Scientist: The target is a bacterial glycine cleavage system H protein. Our antibody Fv faces a site made of a short helical stretch, strands and loops.

Target sequence: MPELDSYRFTRTHEWVCPQGQGEALVGISDHAQSQLGDVIFLELPTVGAHLKAGDRLGAIESVKAASDLYSPASGEVAEVNPALTATPELVNQDPYQTGWLFRLKLEGDLPAGLMDAAAYDSYAQSDPH

Starting antibody: VH: QVQLVQSGAEVKKPGASVKVSCKAFGYTFTNNVLHWVRQAPGQGLEWVGWIHLNRDLTNYAQKFQGRVTMTRDTSISTAYMELSRLRSDDTAVYYCARIDKIFPDGSAESYWGQGTMVTVSS VL: DIQMTQSPSSVSASVGDRVTIACRASQSIDNNLNWYQQRPGKAPQLLIYAASNLFSGVPSRFSGSGSGTDFTLTINSLQPEDFATYYCQQLKSTPLTFGGGTKLEIK

Computed backbone of the complex, before any changes:
Amino acid sequence: MPELDSYRFTRTHEWVCPQGQGEALVGISDHAQSQLGDVIFLELPTVGAHLKAGDRLGAIESVKAASDLYSPASGEVAEVNPALTATPELVNQDPYQTGWLFRLKLEGDLPAGLMDAAAYDSYAQSDPH
Amino acid sequence: QVQLVQSGAEVKKPGASVKVSCKAFGYTFTNNVLHWVRQAPGQGLEWVGWIHLNRDLTNYAQKFQGRVTMTRDTSISTAYMELSRLRSDDTAVYYCARIDKIFPDGSAESYWGQGTMVTVSS
Amino acid sequence: DIQMTQSPSSVSASVGDRVTIACRASQSIDNNLNWYQQRPGKAPQLLIYAASNLFSGVPSRFSGSGSGTDFTLTINSLQPEDFATYYCQQLKSTPLTFGGGTKLEIK
């Protein structure tokens, strides 16, 4: 498990992790991937798309569940993880590192209402799933 | 509400093929898979595979790979499973199922067809 | 492939008894486990999903527990309608394998 001090989480289980130079990676939490089971399909945003915090960015599907994904931050999509086309199971195996979904060029500060890892862990454990 | 209705019983000879249909009522094909599960007389449940109802995705258990083909026709809300080169040990009830779909609020759906008996005998 | 080992294969019990059925996965499946009840001549019916969640309409005398590799279905105070065959199934990864089943018979 990597150090999550710089990760911030949404109530819909997305994370954002600043990478310096005004950029951040976005993914889903370990809780989310575990509840889904193995991922069979990802709808990810187009490079160059502009997202606002809270926008629907795409979707993630397993054999038993599908969820919309929402952007944790505002920005322009700079890159989509190229490994996920061939190997979507990276989302399950390594959700905080190699299983990242896309990279944002941030437009402004992260939303104030995002949870840190400790707050998110408490929130996720209270989820009826 | 939601109902999966399967085609009627089939009797086939070894070497033939069978195509079982599963028609859905009371729902829209959405981001979901449909499973096929079989049960030989007096035996347990065996997963055959799944088909995604809205994408070109399938997954088959290894023992059926090369003999099973799953298709769907979304315009009539119907999925199909075709099993070829039948043998006597393919005699079973074949079920289509939405095993569980878990919604964001934590609730689930599960629906099973009534089953289709396929008998393979010479 | 993930193997699901279910025990016992059968059990005789009386109305009012408490019955416990075990299911073990050959590797961790987190909470991706369903329990089914199947009556003779009928399709299986979901009892428990995600290891411990009671499916809608299922009586509260049914409960599921466990995570990882070891799972249990418990039926408290058996009723006449509970005499059936029970299956576990893992939904972590394909093939989505079932346990071998447990036939619950009236003593």

Colleague: All structures and effects here are expectations from a predictive model, not measurements, and real binding may differ. Numbering runs sequentially along each chain. Antibody residues are marked heavy or light, and the rest are the target's.

Scientist: Light Leu96 rests against target Val63. What would you expect light p.Leu96Phe to do to binding, if anything?

Colleague: Probably weaken it greatly. The mutant has no reliable predicted pose, so I can only infer that the larger, rigid ring fits poorly beside Val63.

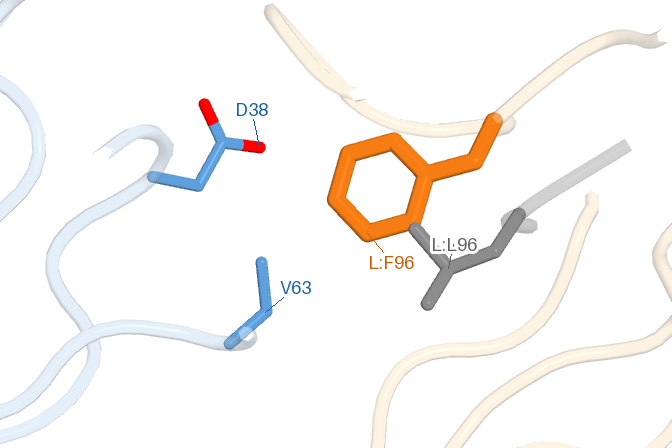
Light p.Leu96Phe is shown with the old side chain gray, the new one orange, and target Asp38 and Val63 blue. The close-ups each come from a single predicted structure, whose polar contacts are dashed; the text goes by what most predictions agree on, which may be fewer bonds.

Scientist: Heavy Arg55 lies against target Phe41 and forms a salt bridge with Glu61, while heavy Pro104 grazes His129. What would you anticipate from heavy p.Arg55Pro with heavy p.Pro104Val?

Colleague: A steep predicted decline, again without a dependable pose. Proline cannot make the salt bridge, and adding or removing one may reshape either loop. Neither edit can be blamed alone.

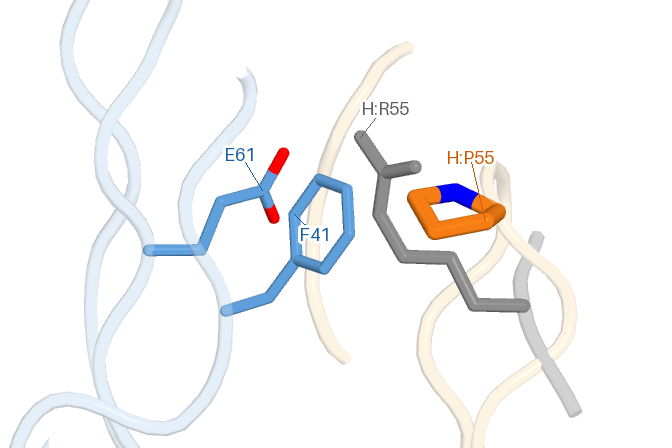
Heavy p.Arg55Pro is shown with target Phe41 and Glu61.

Scientist: Heavy Asp100 brushes target Lys64, and light Leu91 brushes Val63 and Lys64. Do heavy p.Asp100Leu and light p.Leu91Pro strengthen the hold?

Colleague: Yes, predicted binding strengthens, and this mutant becomes the baseline. Both new residues pack against Lys64. Heavy Lys101 now meets Ala65, while target Asp38 gains a salt bridge from light Lys92 and a hydrogen bond from light Ser93. Nonpolar side chains may suit lysine's hydrocarbon stem, though the edits' shares are unknown.

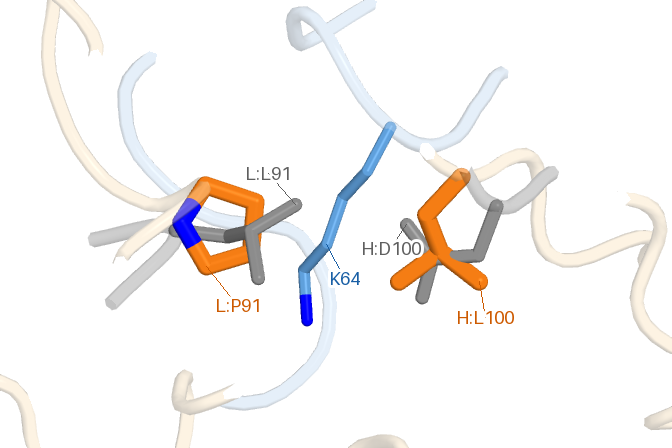
Light p.Leu91Pro and heavy p.Asp100Leu are shown with target Lys64.

Scientist: In this baseline, light Asp30 in CDR-L1 only skims target Ser34. Would you keep light p.Asp30Tyr or drop it?

Colleague: Keep it; modelled binding improves, so it joins the baseline. Tyrosine settles against Ser34 and hydrogen-bonds to Gln33. Its longer reach and polar tip plausibly suit this helix.

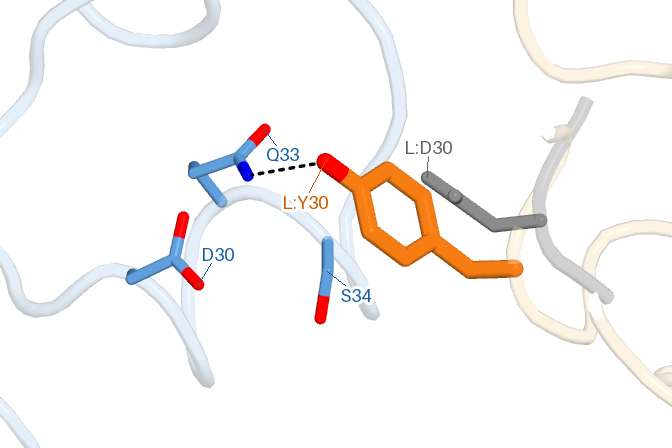
Light p.Asp30Tyr is shown with target Asp30, Gln33 and Ser34.

Scientist: Heavy Arg55 still engages Phe41 and Glu61, and light Lys92 holds target Asp38 by a backbone hydrogen bond and a salt bridge. Would heavy p.Arg55Tyr with light p.Lys92Asn bind less well than the baseline?

Colleague: Yes, far less well in the prediction. The Phe41 contact and backbone bond survive, but the salt bridges go, and heavy Leu57 leaves Phe41. Removing positive partners from these acidic residues without compensation is the likely cost.

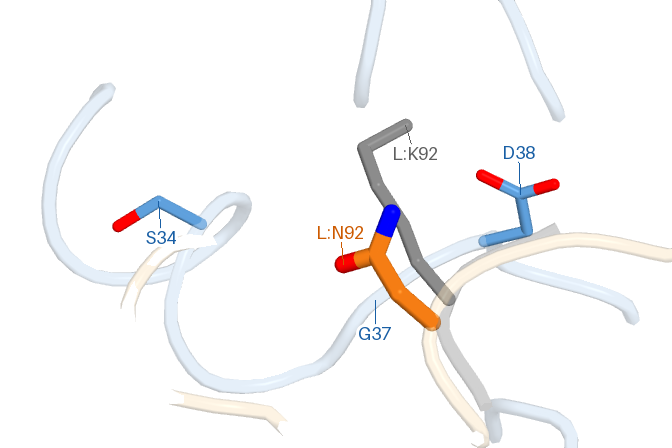
Light p.Lys92Asn is shown with target Ser34, Gly37 and Asp38.

Scientist: Light Tyr30 contacts Gln33 and Ser34, light Thr94 grazes Val63, and heavy Arg55 has the same partners. What's the outcome of heavy p.Arg55Thr, light p.Tyr30Phe and light p.Thr94Val?

Colleague: A large reduction in computed binding. Threonine keeps Phe41 but lacks the Glu61 bridge, phenylalanine keeps Ser34 but loses the Gln33 bond, and valine merely skims Asp38 and Val63. Heavy Val33 also leaves Val63, and heavy Leu57 leaves Phe41. Both polar and packing losses may contribute.

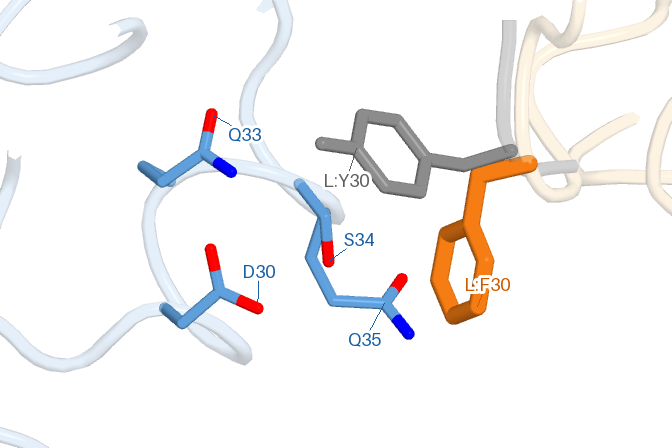
Light p.Tyr30Phe is shown with target Asp30, Gln33, Ser34 and Gln35.

Scientist: What would you expect from heavy p.Arg55Met alone, replacing that CDR-H2 partner of Phe41 and Glu61?

Colleague: I would expect much weaker binding. Methionine still lies against Phe41 but cannot pair with Glu61, and heavy Lys101 loses Ala65. This isolated edit suggests that arginine's charge matters in the present baseline.

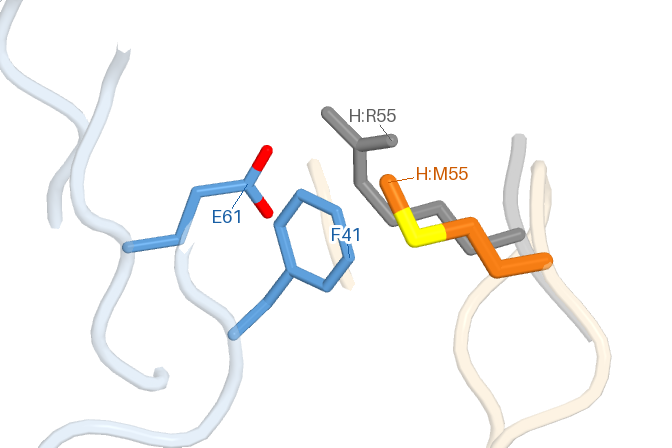
Heavy p.Arg55Met is shown with target Phe41 and Glu61.

Scientist: Heavy Ile102 bonds backbone to backbone with target Lys64. Light Asn32 hydrogen-bonds to Lys64 and the Ser34 backbone. If you tried heavy p.Ile102Glu with light p.Asn32Lys, what would you anticipate?

Colleague: A sharp decline in modelled binding. Glutamate keeps the backbone bond and adds packing and a salt bridge with Lys64, while heavy His52 settles against Glu61. But the new lysine presses on Gln35 and Lys64 without asparagine's hydrogen bonds, and light Tyr30 loses its Gln33 bond. Those losses and repulsion between the lysines probably outweigh the gains.

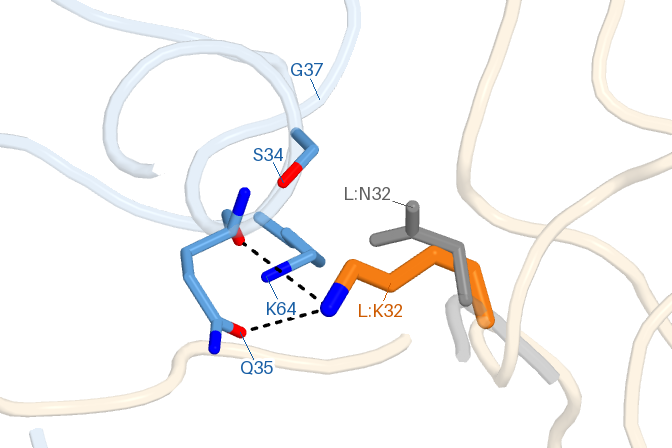
Light p.Asn32Lys is shown with target Ser34, Gln35, Gly37 and Lys64.

Scientist: Light Asn31 hydrogen-bonds to Gln35, light Pro91 rests on Lys64, and heavy Arg55 meets Phe41 and Glu61. Do heavy p.Arg55Leu, light p.Asn31Pro and light p.Pro91Glu tighten the hold?

Colleague: No, predicted binding gets far weaker. Leucine keeps only Phe41, proline just brushes Ser34 and Gln35, and glutamate touches Lys64 without a salt bridge. Heavy His52 gains packing against Glu61, but heavy Lys101 loses Ala65, and light Tyr30 loses Gln33 and Ser34. A disturbed CDR-L1 may compound the missing Glu61 bridge.

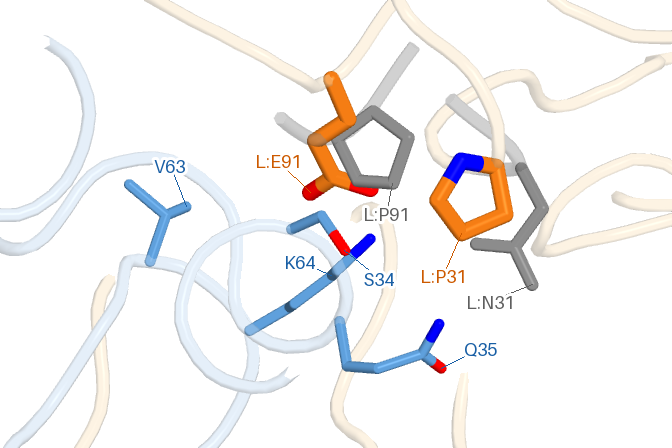
Light p.Pro91Glu and light p.Asn31Pro are shown with target Ser34, Gln35, Val63 and Lys64.

Scientist: Heavy Ile102 has its backbone bond to Lys64, and light Lys92 its backbone bond and salt bridge to Asp38. Would you keep or drop heavy p.Ile102Met with light p.Lys92Thr?

Colleague: Drop it; computed binding suffers. The backbone bonds persist, methionine packs against Lys64, and threonine against Gly37 and Lys64. That apparently cannot repay losing the Asp38 bridge and light Tyr30's bond to Gln33.

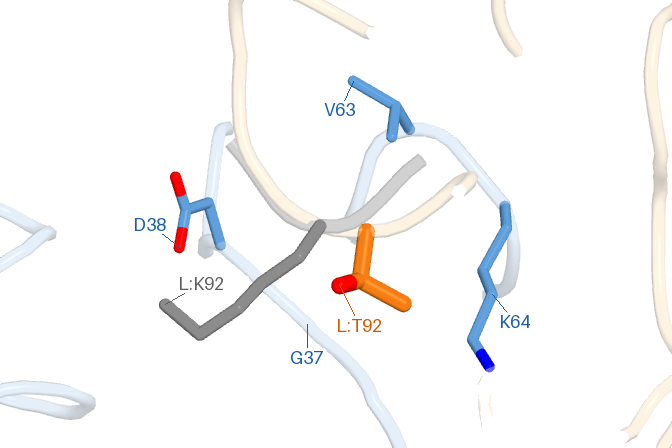
Light p.Lys92Thr is shown with target Gly37, Asp38, Val63 and Lys64.

Scientist: Heavy Trp50 covers target Ile40 and Val63. Would heavy p.Trp50Val bind less well than the baseline?

Colleague: Yes, it is predicted to bind much less well, and no trustworthy pose emerges. Valine is presumably too small to cover this hydrophobic patch as the broad ring does.

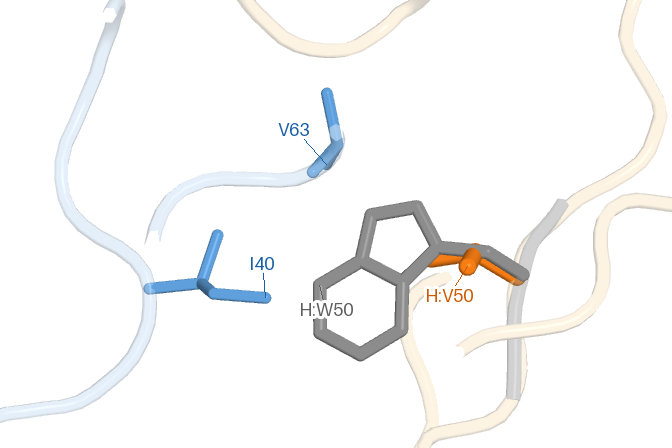
Heavy p.Trp50Val is overlaid on the baseline's pose, with target Ile40 and Val63.

Scientist: Heavy Lys101 rests on Ala65, heavy Ile102 bonds to the Lys64 backbone, and light Ser93 hydrogen-bonds to Asp38. What comes of heavy p.Lys101Gly, heavy p.Ile102Met and light p.Ser93Tyr?

Colleague: A large predicted reduction in binding. Methionine preserves the backbone bond, but glycine scarcely reaches Lys64 and tyrosine only grazes Asp38. Light Lys92 trades its salt bridge for packing against Gly37, heavy Val33 leaves Val63, and heavy Leu57 leaves Phe41. Glycine may loosen CDR-H3, while tyrosine may be too bulky to bond as serine does.

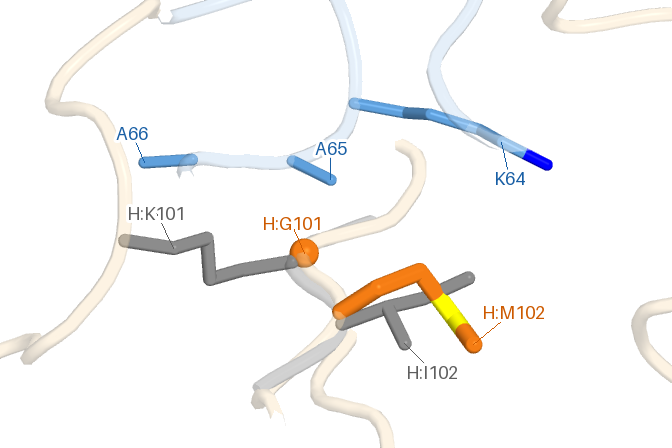
Heavy p.Ile102Met and heavy p.Lys101Gly are shown with target Lys64, Ala65 and Ala66.

Scientist: Heavy Arg55 engages Phe41 and Glu61, heavy Lys101 meets Ala65, and light Pro91 meets Lys64. What would you expect from heavy p.Arg55Tyr, heavy p.Lys101Trp and light p.Pro91Asp?

Colleague: Stronger predicted binding, making this mutant the baseline. Tyrosine retains Phe41, tryptophan spreads over Val63, Lys64, Ala65 and Ala66, and aspartate both packs against Lys64 and forms a salt bridge with it. Together these gains seem to outweigh losing the Glu61 bridge, though no edit is isolated.

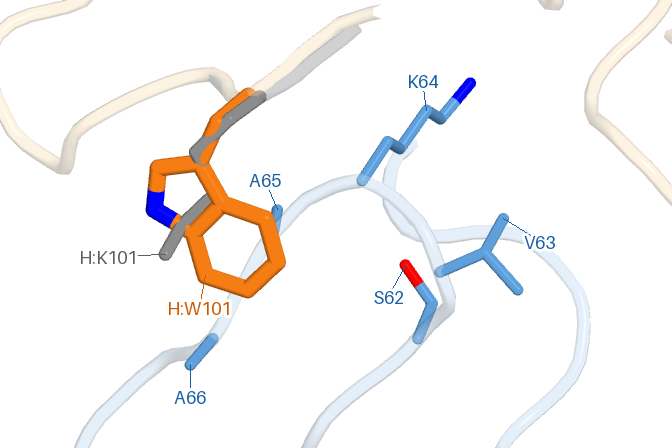
Heavy p.Lys101Trp is shown with target Ser62, Val63, Lys64, Ala65 and Ala66.

Scientist: With heavy Tyr55 on Phe41 and heavy Trp101 spanning Val63 to Ala66, what would you anticipate from heavy p.Tyr55His and heavy p.Trp101Gln?

Colleague: Essentially no change in modelled binding, so the baseline stays. Histidine keeps Phe41, glutamine only brushes Lys64, Ala65 and Ala66, and heavy Asn32 gains a hydrogen bond to the Ser62 backbone. That bond may offset the lost packing, so tryptophan does not appear essential.

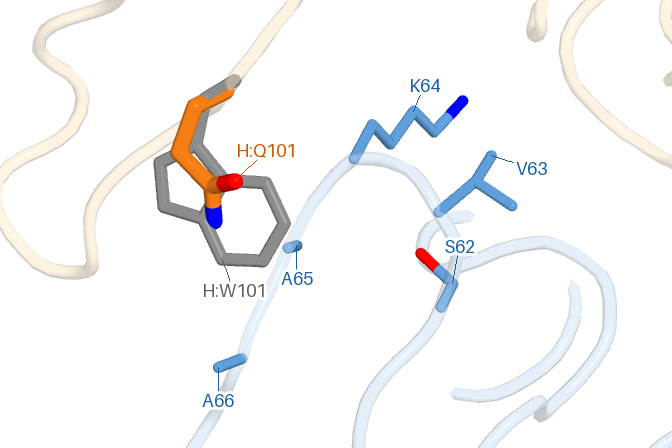
Heavy p.Trp101Gln is shown with target Ser62, Val63, Lys64, Ala65 and Ala66.

Scientist: Which design comes out best overall?

Colleague: The one carrying heavy p.Arg55Tyr, p.Asp100Leu and p.Lys101Trp, with light p.Asp30Tyr and p.Leu91Asp. It is predicted to bind far better than the start.

Its sequence: VH: QVQLVQSGAEVKKPGASVKVSCKAFGYTFTNNVLHWVRQAPGQGLEWVGWIHLNYDLTNYAQKFQGRVTMTRDTSISTAYMELSRLRSDDTAVYYCARILWIFPDGSAESYWGQGTMVTVSS VL: DIQMTQSPSSVSASVGDRVTIACRASQSIYNNLNWYQQRPGKAPQLLIYAASNLFSGVPSRFSGSGSGTDFTLTINSLQPEDFATYYCQQDKSTPLTFGGGTKLEIK

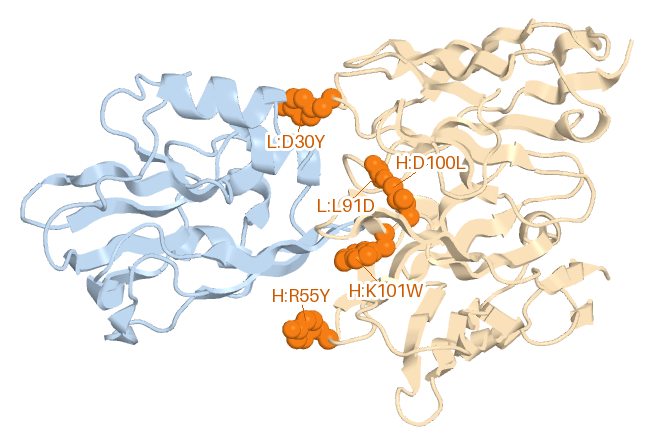
The whole final complex is shown with the target pale blue, the antibody pale orange, and side chains that differ from the start as orange spheres.

Scientist: So what does this target want from a binder?

Colleague: The predictions favor surrounding target Lys64 with an acidic partner, light Asp91, a neutral hydrogen-bonding partner, light Asn32, and the backbone of heavy Ile102. They favor a broad ring, heavy Trp50, over Ile40 and Val63, with heavy Val33, His35 and Trp101 also covering Val63. Target Asp38 suits positive light Lys92 and small, polar light Ser93. The helix suits light Tyr30 against Ser34 and light Asn31 bonded to Gln35.

Heavy His52 hydrogen-bonds to Glu61, while heavy position 55 covers Phe41. Arginine is favored there, with tyrosine or histidine tolerated only alongside other changes near Lys64. The predictions argue against shrinking heavy Trp50, putting phenylalanine at light position 96, placing positive charge beside Lys64, or giving up salt bridges without compensation.